Q: What is the target, and where is the site?

A: The target is GrdX, a protein from Synergistota. The site spans two helical stretches and neighbouring strands and loops. Every structure and outcome here is computed, not measured.

Q: Here is the target sequence: MSDVDSLGIVTNNPRMTADFAVVHGVVRLYGVEGSPLDVLTRAETLLQEGYRLVSAPLPPNIPLMRAPYRSLLVQRDVRRYDVAGLKALAKARERMETQRAIDASAGPGSDADFALIDEELLLRTLRDHKLGLALDAGGGEASR

And the starting antibody Fv: VH: EVTLKESGPALVKPTQTLTLTCTFSGFSELDLFGSFGWIRQPPGKALEWLANILYTNTKKYNPSLKNRLTISKDTSKNQVVLTMTNMDPVDTATYYCARLMGPYIKVWGQGTMVTVSS VL: DIQMTQSPSSLSASVGDRVTITCLASEDIDDFLAWYQQKPGKAPKLLIYAADKLQSGVPSRFSGSGSGTDYTLTISSLQPEDFATYYCQQHRNGHRTFGGGTKVEIK

Predicted complex (target, then binder):
């Protein structure tokens, strides 16, 4: 079914290319010019237009809240409106804005390193999402 | 159950600014995360989308009309407001307020007819 | 901006007929498409969402199909209450475009 395979990436990370999307079975790439906060804005719009949020939107630590790159996995969800995802995005925005106001720099490290870290986080999310789909599909036994 | 009621002038002169208000009521806590929009329909013609205001206050406008449109929301008054500048007789239409949950219009207002004439 | 070309603009049909209405998008809209029904003097009503999903309370004689740029609404056996104008609407890029409408009239 096309609905199950309708994954998208919302990203400002230059490592997220059309070829990357094809290799990893992602149907759509939503490139964003600007900061990770602009990536959150694009994700908020997509959720209101028929997507759900697959990624945890808050970066895992303070340096990454200030990093130059962010990628979020989204999926079309024709059956529900992802209010929980919208709340999570709003909370992530608040935390990232607070940390960036304190210090605009993610600390030592290169943009290339932050791009690789962001890619690794996305691939982990994608792997976990695909494992969840495989477990759901493998549960084809009648549990009635 | 969400209900929508459009209000505003029935007659506007050319070049004037139209202001339409949509008052909404009867919505649940989950409905606070919905979006609103405006659609118009000239007599005997097709529907035309004008604008949406998303839950996050992000605004989307019909590109052919964007310089003439402003949408805003006042949640304290349960209102969505559309302003359209420089009205012309071709803008004569029924104007509908719409409620979206996600990308689809779930509730339409009854519509209000706006005539633009000297 | 994405243009929607809906055809035919009108058709005449008898009760019991199979009716097919087509929408062509100017670019791939990835099933971000809805069908609305409008009766004279009334606001539109949602019939089909996500190209092929039936809205709650809509009779099963209505169905949607298609993908990419080509989409179809089918009424398998036309009923008297189905004489109305039908609109497709895309929302792929956050901007919404309606088709020109198809008026279904009694023959």

H: and L: mark its heavy and light chains, each numbered sequentially; target residues have no prefix. Each step modifies the baseline, the best design so far. What do H:Thr56Asn and L:Asp30Glu do?

A: Predicted affinity rises, and both enter the baseline. H:Asn56 hydrogen-bonds to Glu44, which threonine only rested against. L:Glu30 keeps the salt bridge to Arg28 and adds one to Arg76, plausibly through its longer reach.

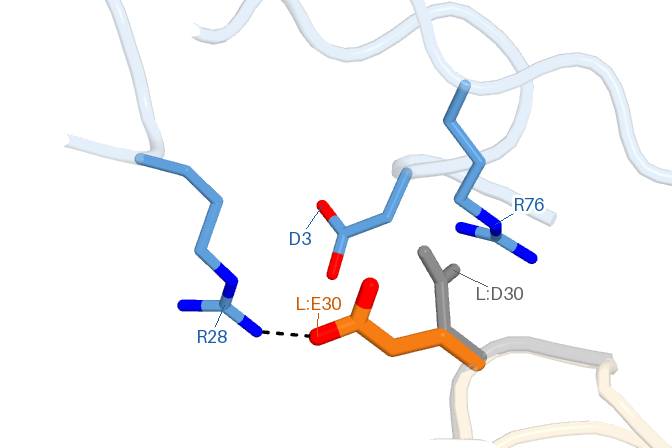
L:Asp30Glu near Arg28 and Arg76, with the old binder overlaid on the new pose: old side chain gray, new orange, target blue. Only one of the repeated predictions is pictured each time, with dashes for its possible hydrogen bonds; a bond that most other predictions lack is treated as absent in the text.

Q: What about H:Ser35Tyr with H:Gly102Phe?

A: A large predicted loss. H:Ser35 hydrogen-bonds to Gln48, while H:Gly102 grazes Gln48 and Tyr81. With both replaced, the antibody cannot be placed reliably; the rings may overcrowd this patch.

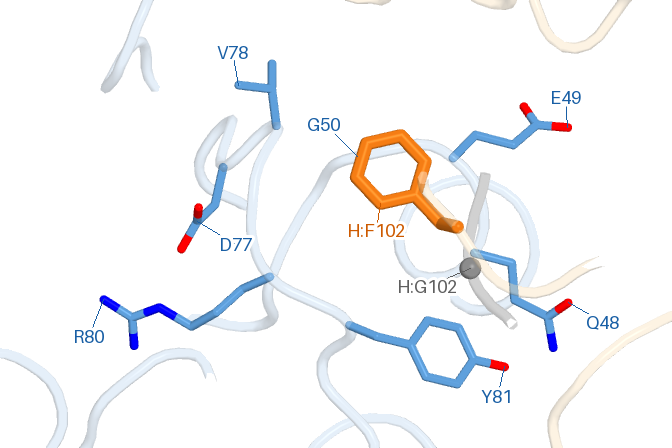
H:Gly102Phe beside Gln48 and Tyr81.

Q: And H:Met101Val with L:Ala50Trp?

A: This ranks worse. H:Val101 still meets Tyr81, and L:Trp50 spreads beyond alanine's partners, Val78 and Arg79. However, hydrogen bonds from H:Tyr55 to Gln48 and H:Thr58 to Thr45 disappear, suggesting a shifted fit.

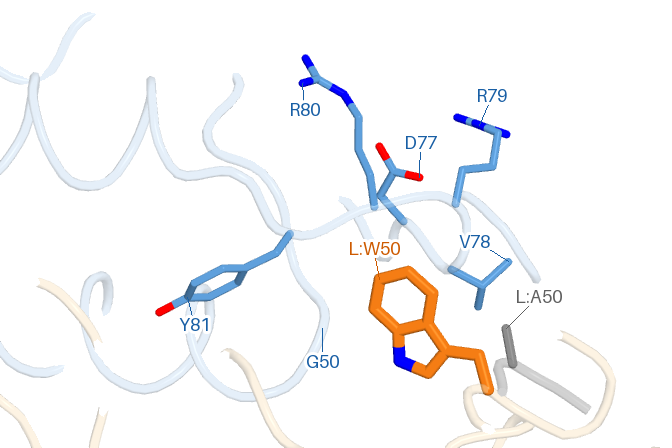
L:Ala50Trp among Asp77, Val78, Arg79 and Arg80.

Q: How do H:Asn56Ser and L:Glu30Asp fare?

A: Predicted affinity falls. Serine keeps the Glu44 hydrogen bond and aspartate the salt bridges, but L:Asp30 sits near the similarly negative Asp3. Elsewhere, H:Ser35 and H:Tyr55 lose their hydrogen bonds to Gln48. Either effect could contribute.

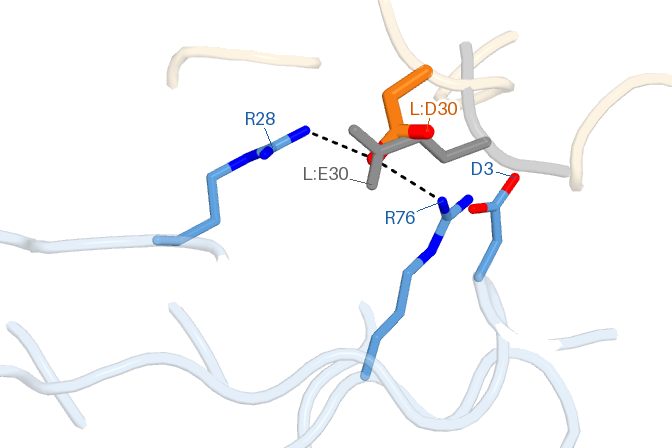
L:Glu30Asp with Asp3, Arg28 and Arg76.

Q: What follows from H:Pro103Gly and L:Arg96Tyr?

A: They are predicted to be severely damaging. Proline's packing against Glu49 gives way to a backbone hydrogen bond with Gln48, and L:Tyr96 offers no lasting contact in place of arginine's salt bridge to Glu49. Losing that charge pairing, or loosening the loop with glycine, may be responsible.

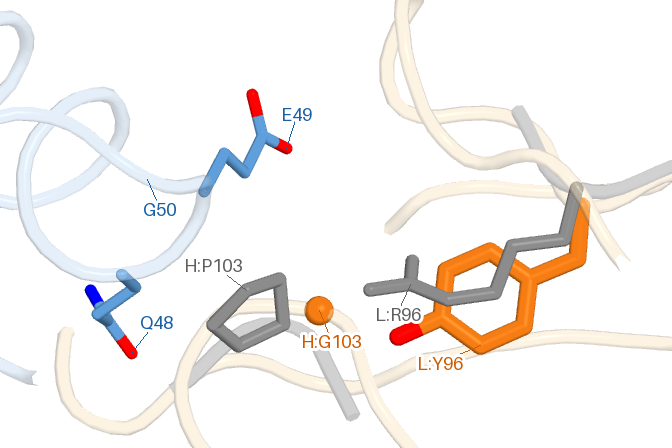
H:Pro103Gly and L:Arg96Tyr around Gln48 and Glu49.

Q: And H:Ser35Arg with H:Leu54Ile?

A: The design is far less likely to bind, by the model. In the baseline, H:Ser35 bonds to Gln48 and H:Leu54 lies against Thr45 and Gln48. The variant has no dependable placement, so crowding by the long arginine is only a guess.

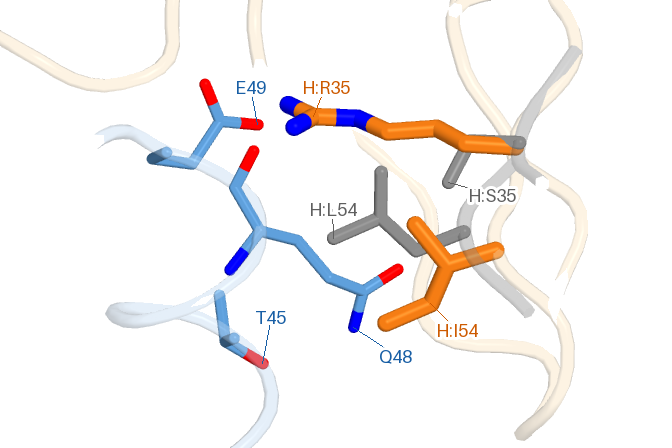
H:Ser35Arg and H:Leu54Ile, overlaid on the earlier pose, near Thr45 and Gln48.

Q: What happens with H:Phe33Trp and L:Ala50Ile?

A: A predicted loss. Tryptophan retains phenylalanine's contacts with Tyr81, Val83, Leu86 and Lys87 and also reaches Ala90. But L:Ile50 touches Val78 without Arg79, and the H:Tyr55 and H:Thr58 hydrogen bonds vanish, as with L:Trp50. Bulk at this light-chain position may be the common cause.

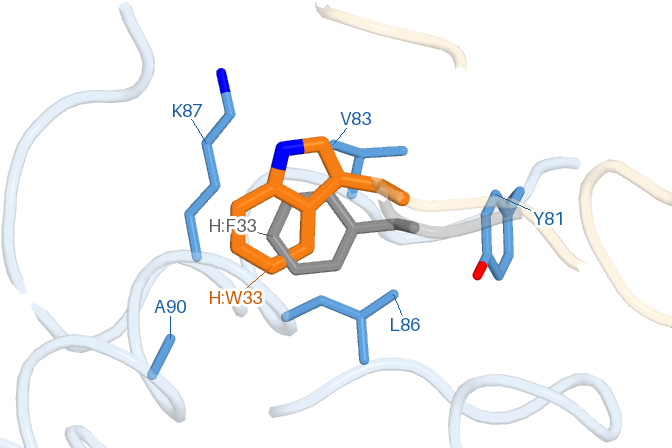
H:Phe33Trp beside Val83, Leu86, Lys87 and Ala90.

Q: How about H:Phe33Lys with H:Asn56Tyr?

A: This step ranks far worse, and no trustworthy complex emerges. Lysine puts charge where a ring covered the hydrophobic Val83 and Leu86, while tyrosine replaces Glu44's compact hydrogen-bond partner. Either could spoil the fit.

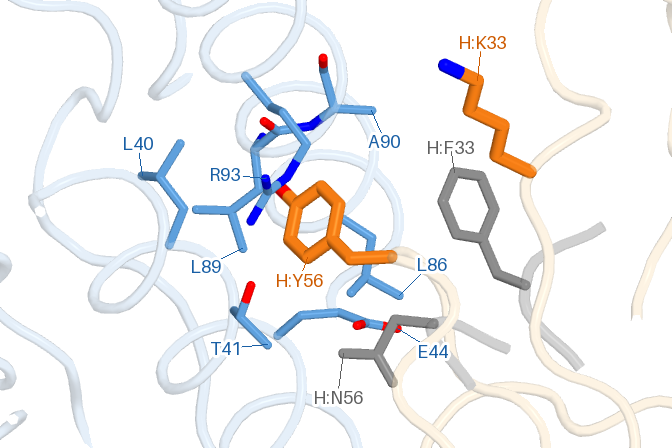
H:Asn56Tyr and H:Phe33Lys with Glu44, Leu86 and Ala90.

Q: And L:Asp31Phe with L:Arg96Lys?

A: Predicted affinity drops. L:Asp31 only brushes Arg76 and Val78, whereas phenylalanine settles against Val4. L:Lys96 stays positive yet loses the Glu49 salt bridge, suggesting that arginine's reach and branched tip matter as well as its charge.

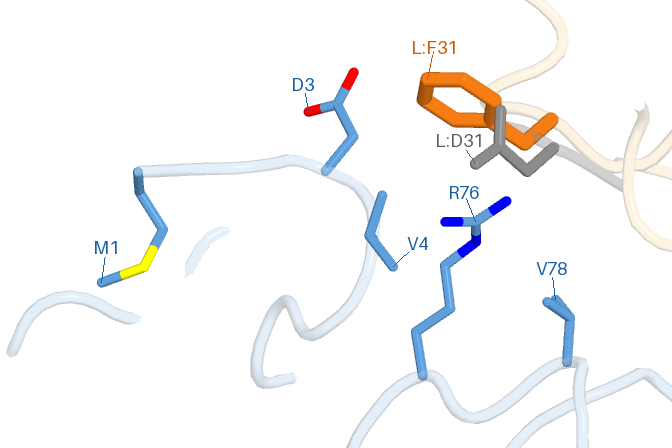
L:Asp31Phe near Val4, Arg76 and Val78.

Q: What do H:Pro103Val and L:Asp31Arg do?

A: They are predicted to be tolerated, ranking about level, so the baseline stays. Valine preserves proline's packing against Glu49. L:Arg31 approaches the positive Arg79, without an evident net penalty.

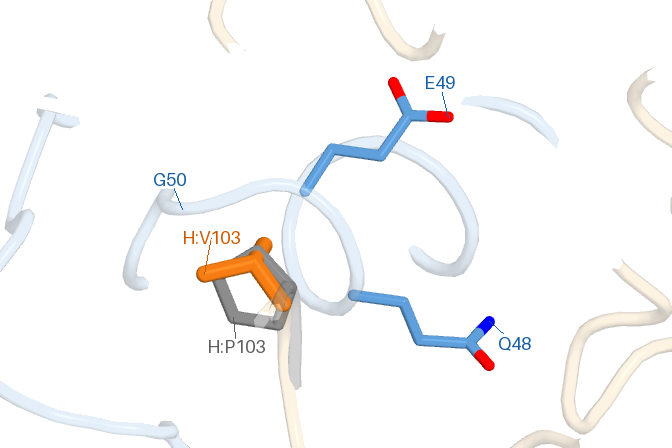
H:Pro103Val beside Gln48, Glu49 and Gly50.

Q: What about H:Ser35Arg with H:Tyr55Trp?

A: Predicted affinity falls steeply. Both original residues hydrogen-bond to Gln48, and H:Tyr55 also leans on Leu86. The larger replacements yield no reliable arrangement. That has now happened in both pairings with H:Arg35, which casts suspicion on it without clearing tryptophan.

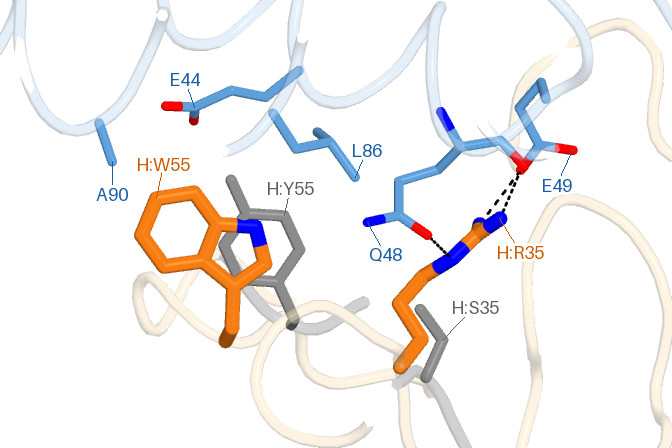
H:Tyr55Trp and H:Ser35Arg around Gln48 and Leu86.

Q: And H:Tyr55Trp with H:Gly102Tyr?

A: Another large predicted loss, with the binding geometry unresolved. As with H:Phe102, a ring may need more room than glycine's spot by Gln48 and Tyr81 offers, although H:Trp55 could equally be responsible.

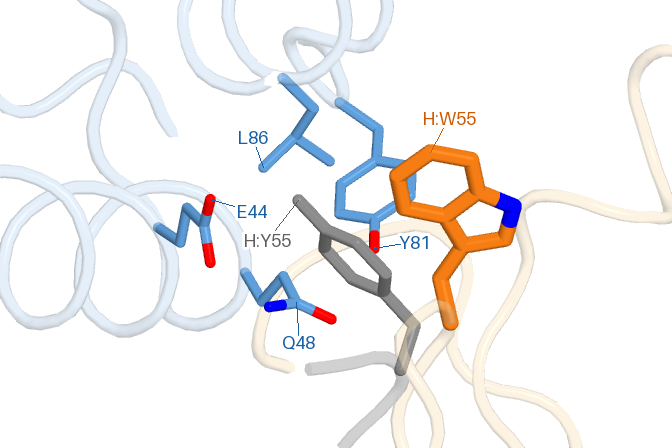
H:Tyr55Trp with Glu44, Gln48, Tyr81 and Leu86.

Q: How do H:Lys60Arg and L:Arg92Glu fare?

A: The pair is predicted to be advantageous and joins the baseline. H:Lys60 hardly reached Thr45, whereas arginine forms a salt bridge with Glu49, despite lying near Arg42. L:Arg92 faced the like-charged Arg28; glutamate removes that repulsion and pairs with Arg76. Both plausibly improve the charge match.

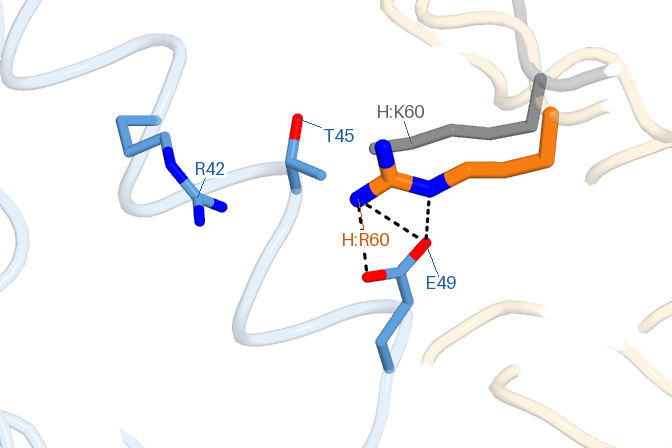
H:Lys60Arg near Arg42, Thr45 and Glu49.

Q: What comes of H:Asn56Lys with L:Phe32Asn?

A: It ranks far worse. In the new baseline, H:Asn56 hydrogen-bonds to Glu44, Thr45 and the Thr41 backbone; lysine merely rests against Glu44 and nears the positive Arg93. L:Asn32 bonds to Arg76 but gives up the ring's packing across Gly50, Arg76 and Val78.

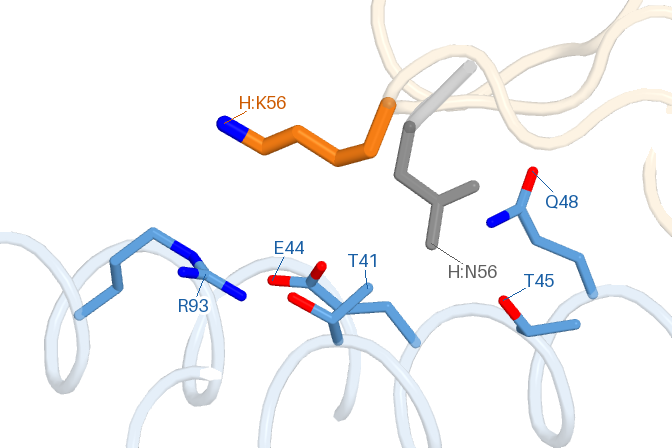
H:Asn56Lys among Thr41, Glu44, Thr45 and Arg93.

Q: And H:Leu54Asp with H:Tyr55Leu?

A: Binding is less likely, by the model. H:Leu54 covers Thr45, Gln48 and Glu49, but aspartate keeps only Gln48 and brings negative charge toward an acidic helix. H:Leu55 holds none of tyrosine's contacts with Glu44, Gln48 and Leu86.

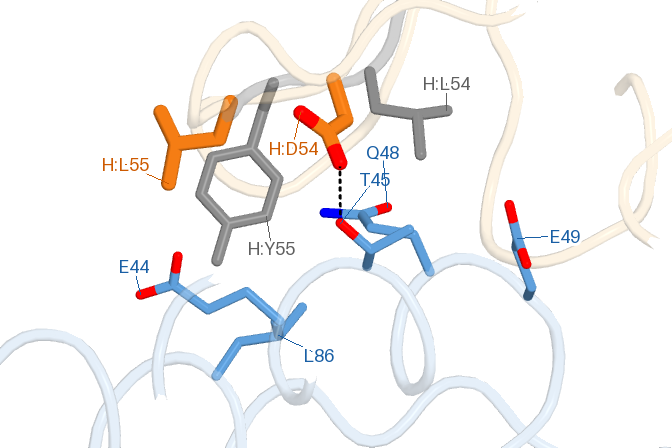
H:Leu54Asp and H:Tyr55Leu with Thr45, Gln48, Glu49 and Leu86.

Q: What about H:Gly102Met with L:Asp31Trp?

A: A large predicted loss, though both replace residues that scarcely meet the target. Methionine lies against Arg80 and Tyr81, and tryptophan against Val4. These added contacts do not explain the result.

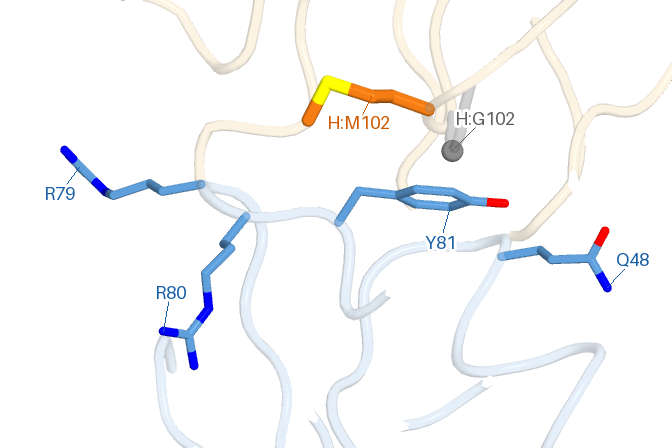
H:Gly102Met near Gln48, Arg80 and Tyr81.

Q: And H:Ser35Ile with H:Gly102Asn?

A: A predicted gain, and both mutations are kept. H:Ser35 only skims Gln48 in this baseline, whereas isoleucine packs against it. H:Asn102 nestles against Gln48, Glu49 and Tyr81, although H:Tyr104 loses a hydrogen bond to the Val78 backbone. Medium-sized side chains may fill space that longer or aromatic ones overfill.

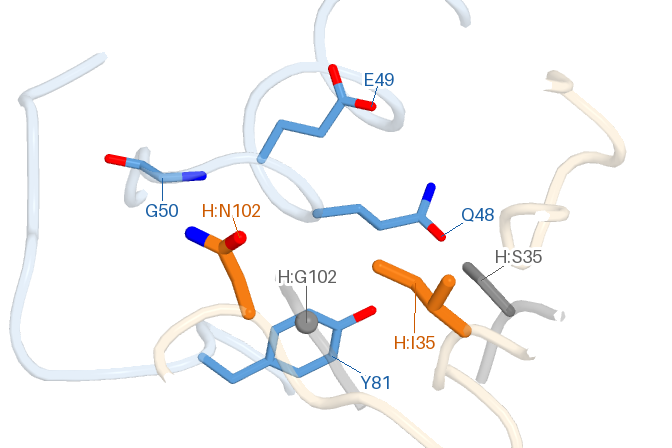
H:Gly102Asn and H:Ser35Ile around Gln48, Glu49 and Tyr81.

Q: Which design is best overall?

A: The one carrying H:Ser35Ile, H:Thr56Asn, H:Lys60Arg, H:Gly102Asn, L:Asp30Glu and L:Arg92Glu. It ranks far better than the start, with a confidently predicted interface. Its sequence is: VH: EVTLKESGPALVKPTQTLTLTCTFSGFSELDLFGIFGWIRQPPGKALEWLANILYNNTKRYNPSLKNRLTISKDTSKNQVVLTMTNMDPVDTATYYCARLMNPYIKVWGQGTMVTVSS VL: DIQMTQSPSSLSASVGDRVTITCLASEDIEDFLAWYQQKPGKAPKLLIYAADKLQSGVPSRFSGSGSGTDYTLTISSLQPEDFATYYCQQHENGHRTFGGGTKVEIK

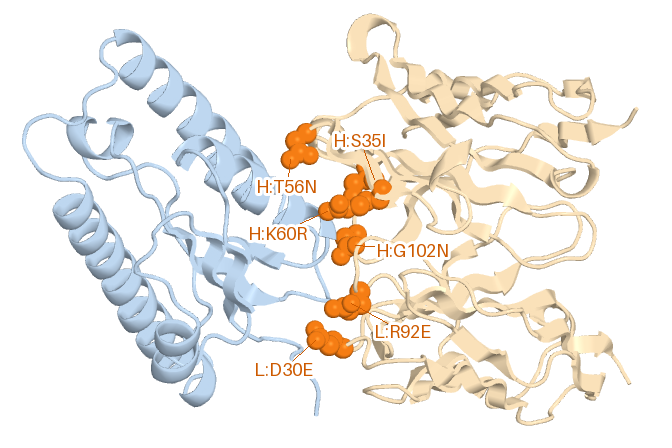
The final complex, target pale blue and binder pale orange, with mutated side chains as orange spheres.

Q: So what does this target want from a binder?

A: The mutations came in pairs, so individual preferences are inferences. Around Gln48, the predictions favor moderate size: hydrophobic H:Ile35 and H:Leu54 and polar H:Asn102, alongside H:Tyr55. Along the same helix they favor a compact hydrogen-bonding residue, H:Asn56, and arginine within reach of Glu49, supplied by H:Arg60. L:Arg96 is worth keeping too.

The basic Arg28 and Arg76 patch suits glutamates, L:Glu30 and L:Glu92. Phenyl rings provide packing, with H:Phe33 against Leu86 and Lys87, and L:Phe32 against Gly50, Arg76 and Val78.

The predictions disfavor long or aromatic side chains at H:35 and H:102, bulk at L:50, and swaps that sacrifice the contacts of H:54 through H:56. Touching more of the target is not enough; they favor matched charge and a snug fit that preserves the hydrogen bonds along the acidic helix.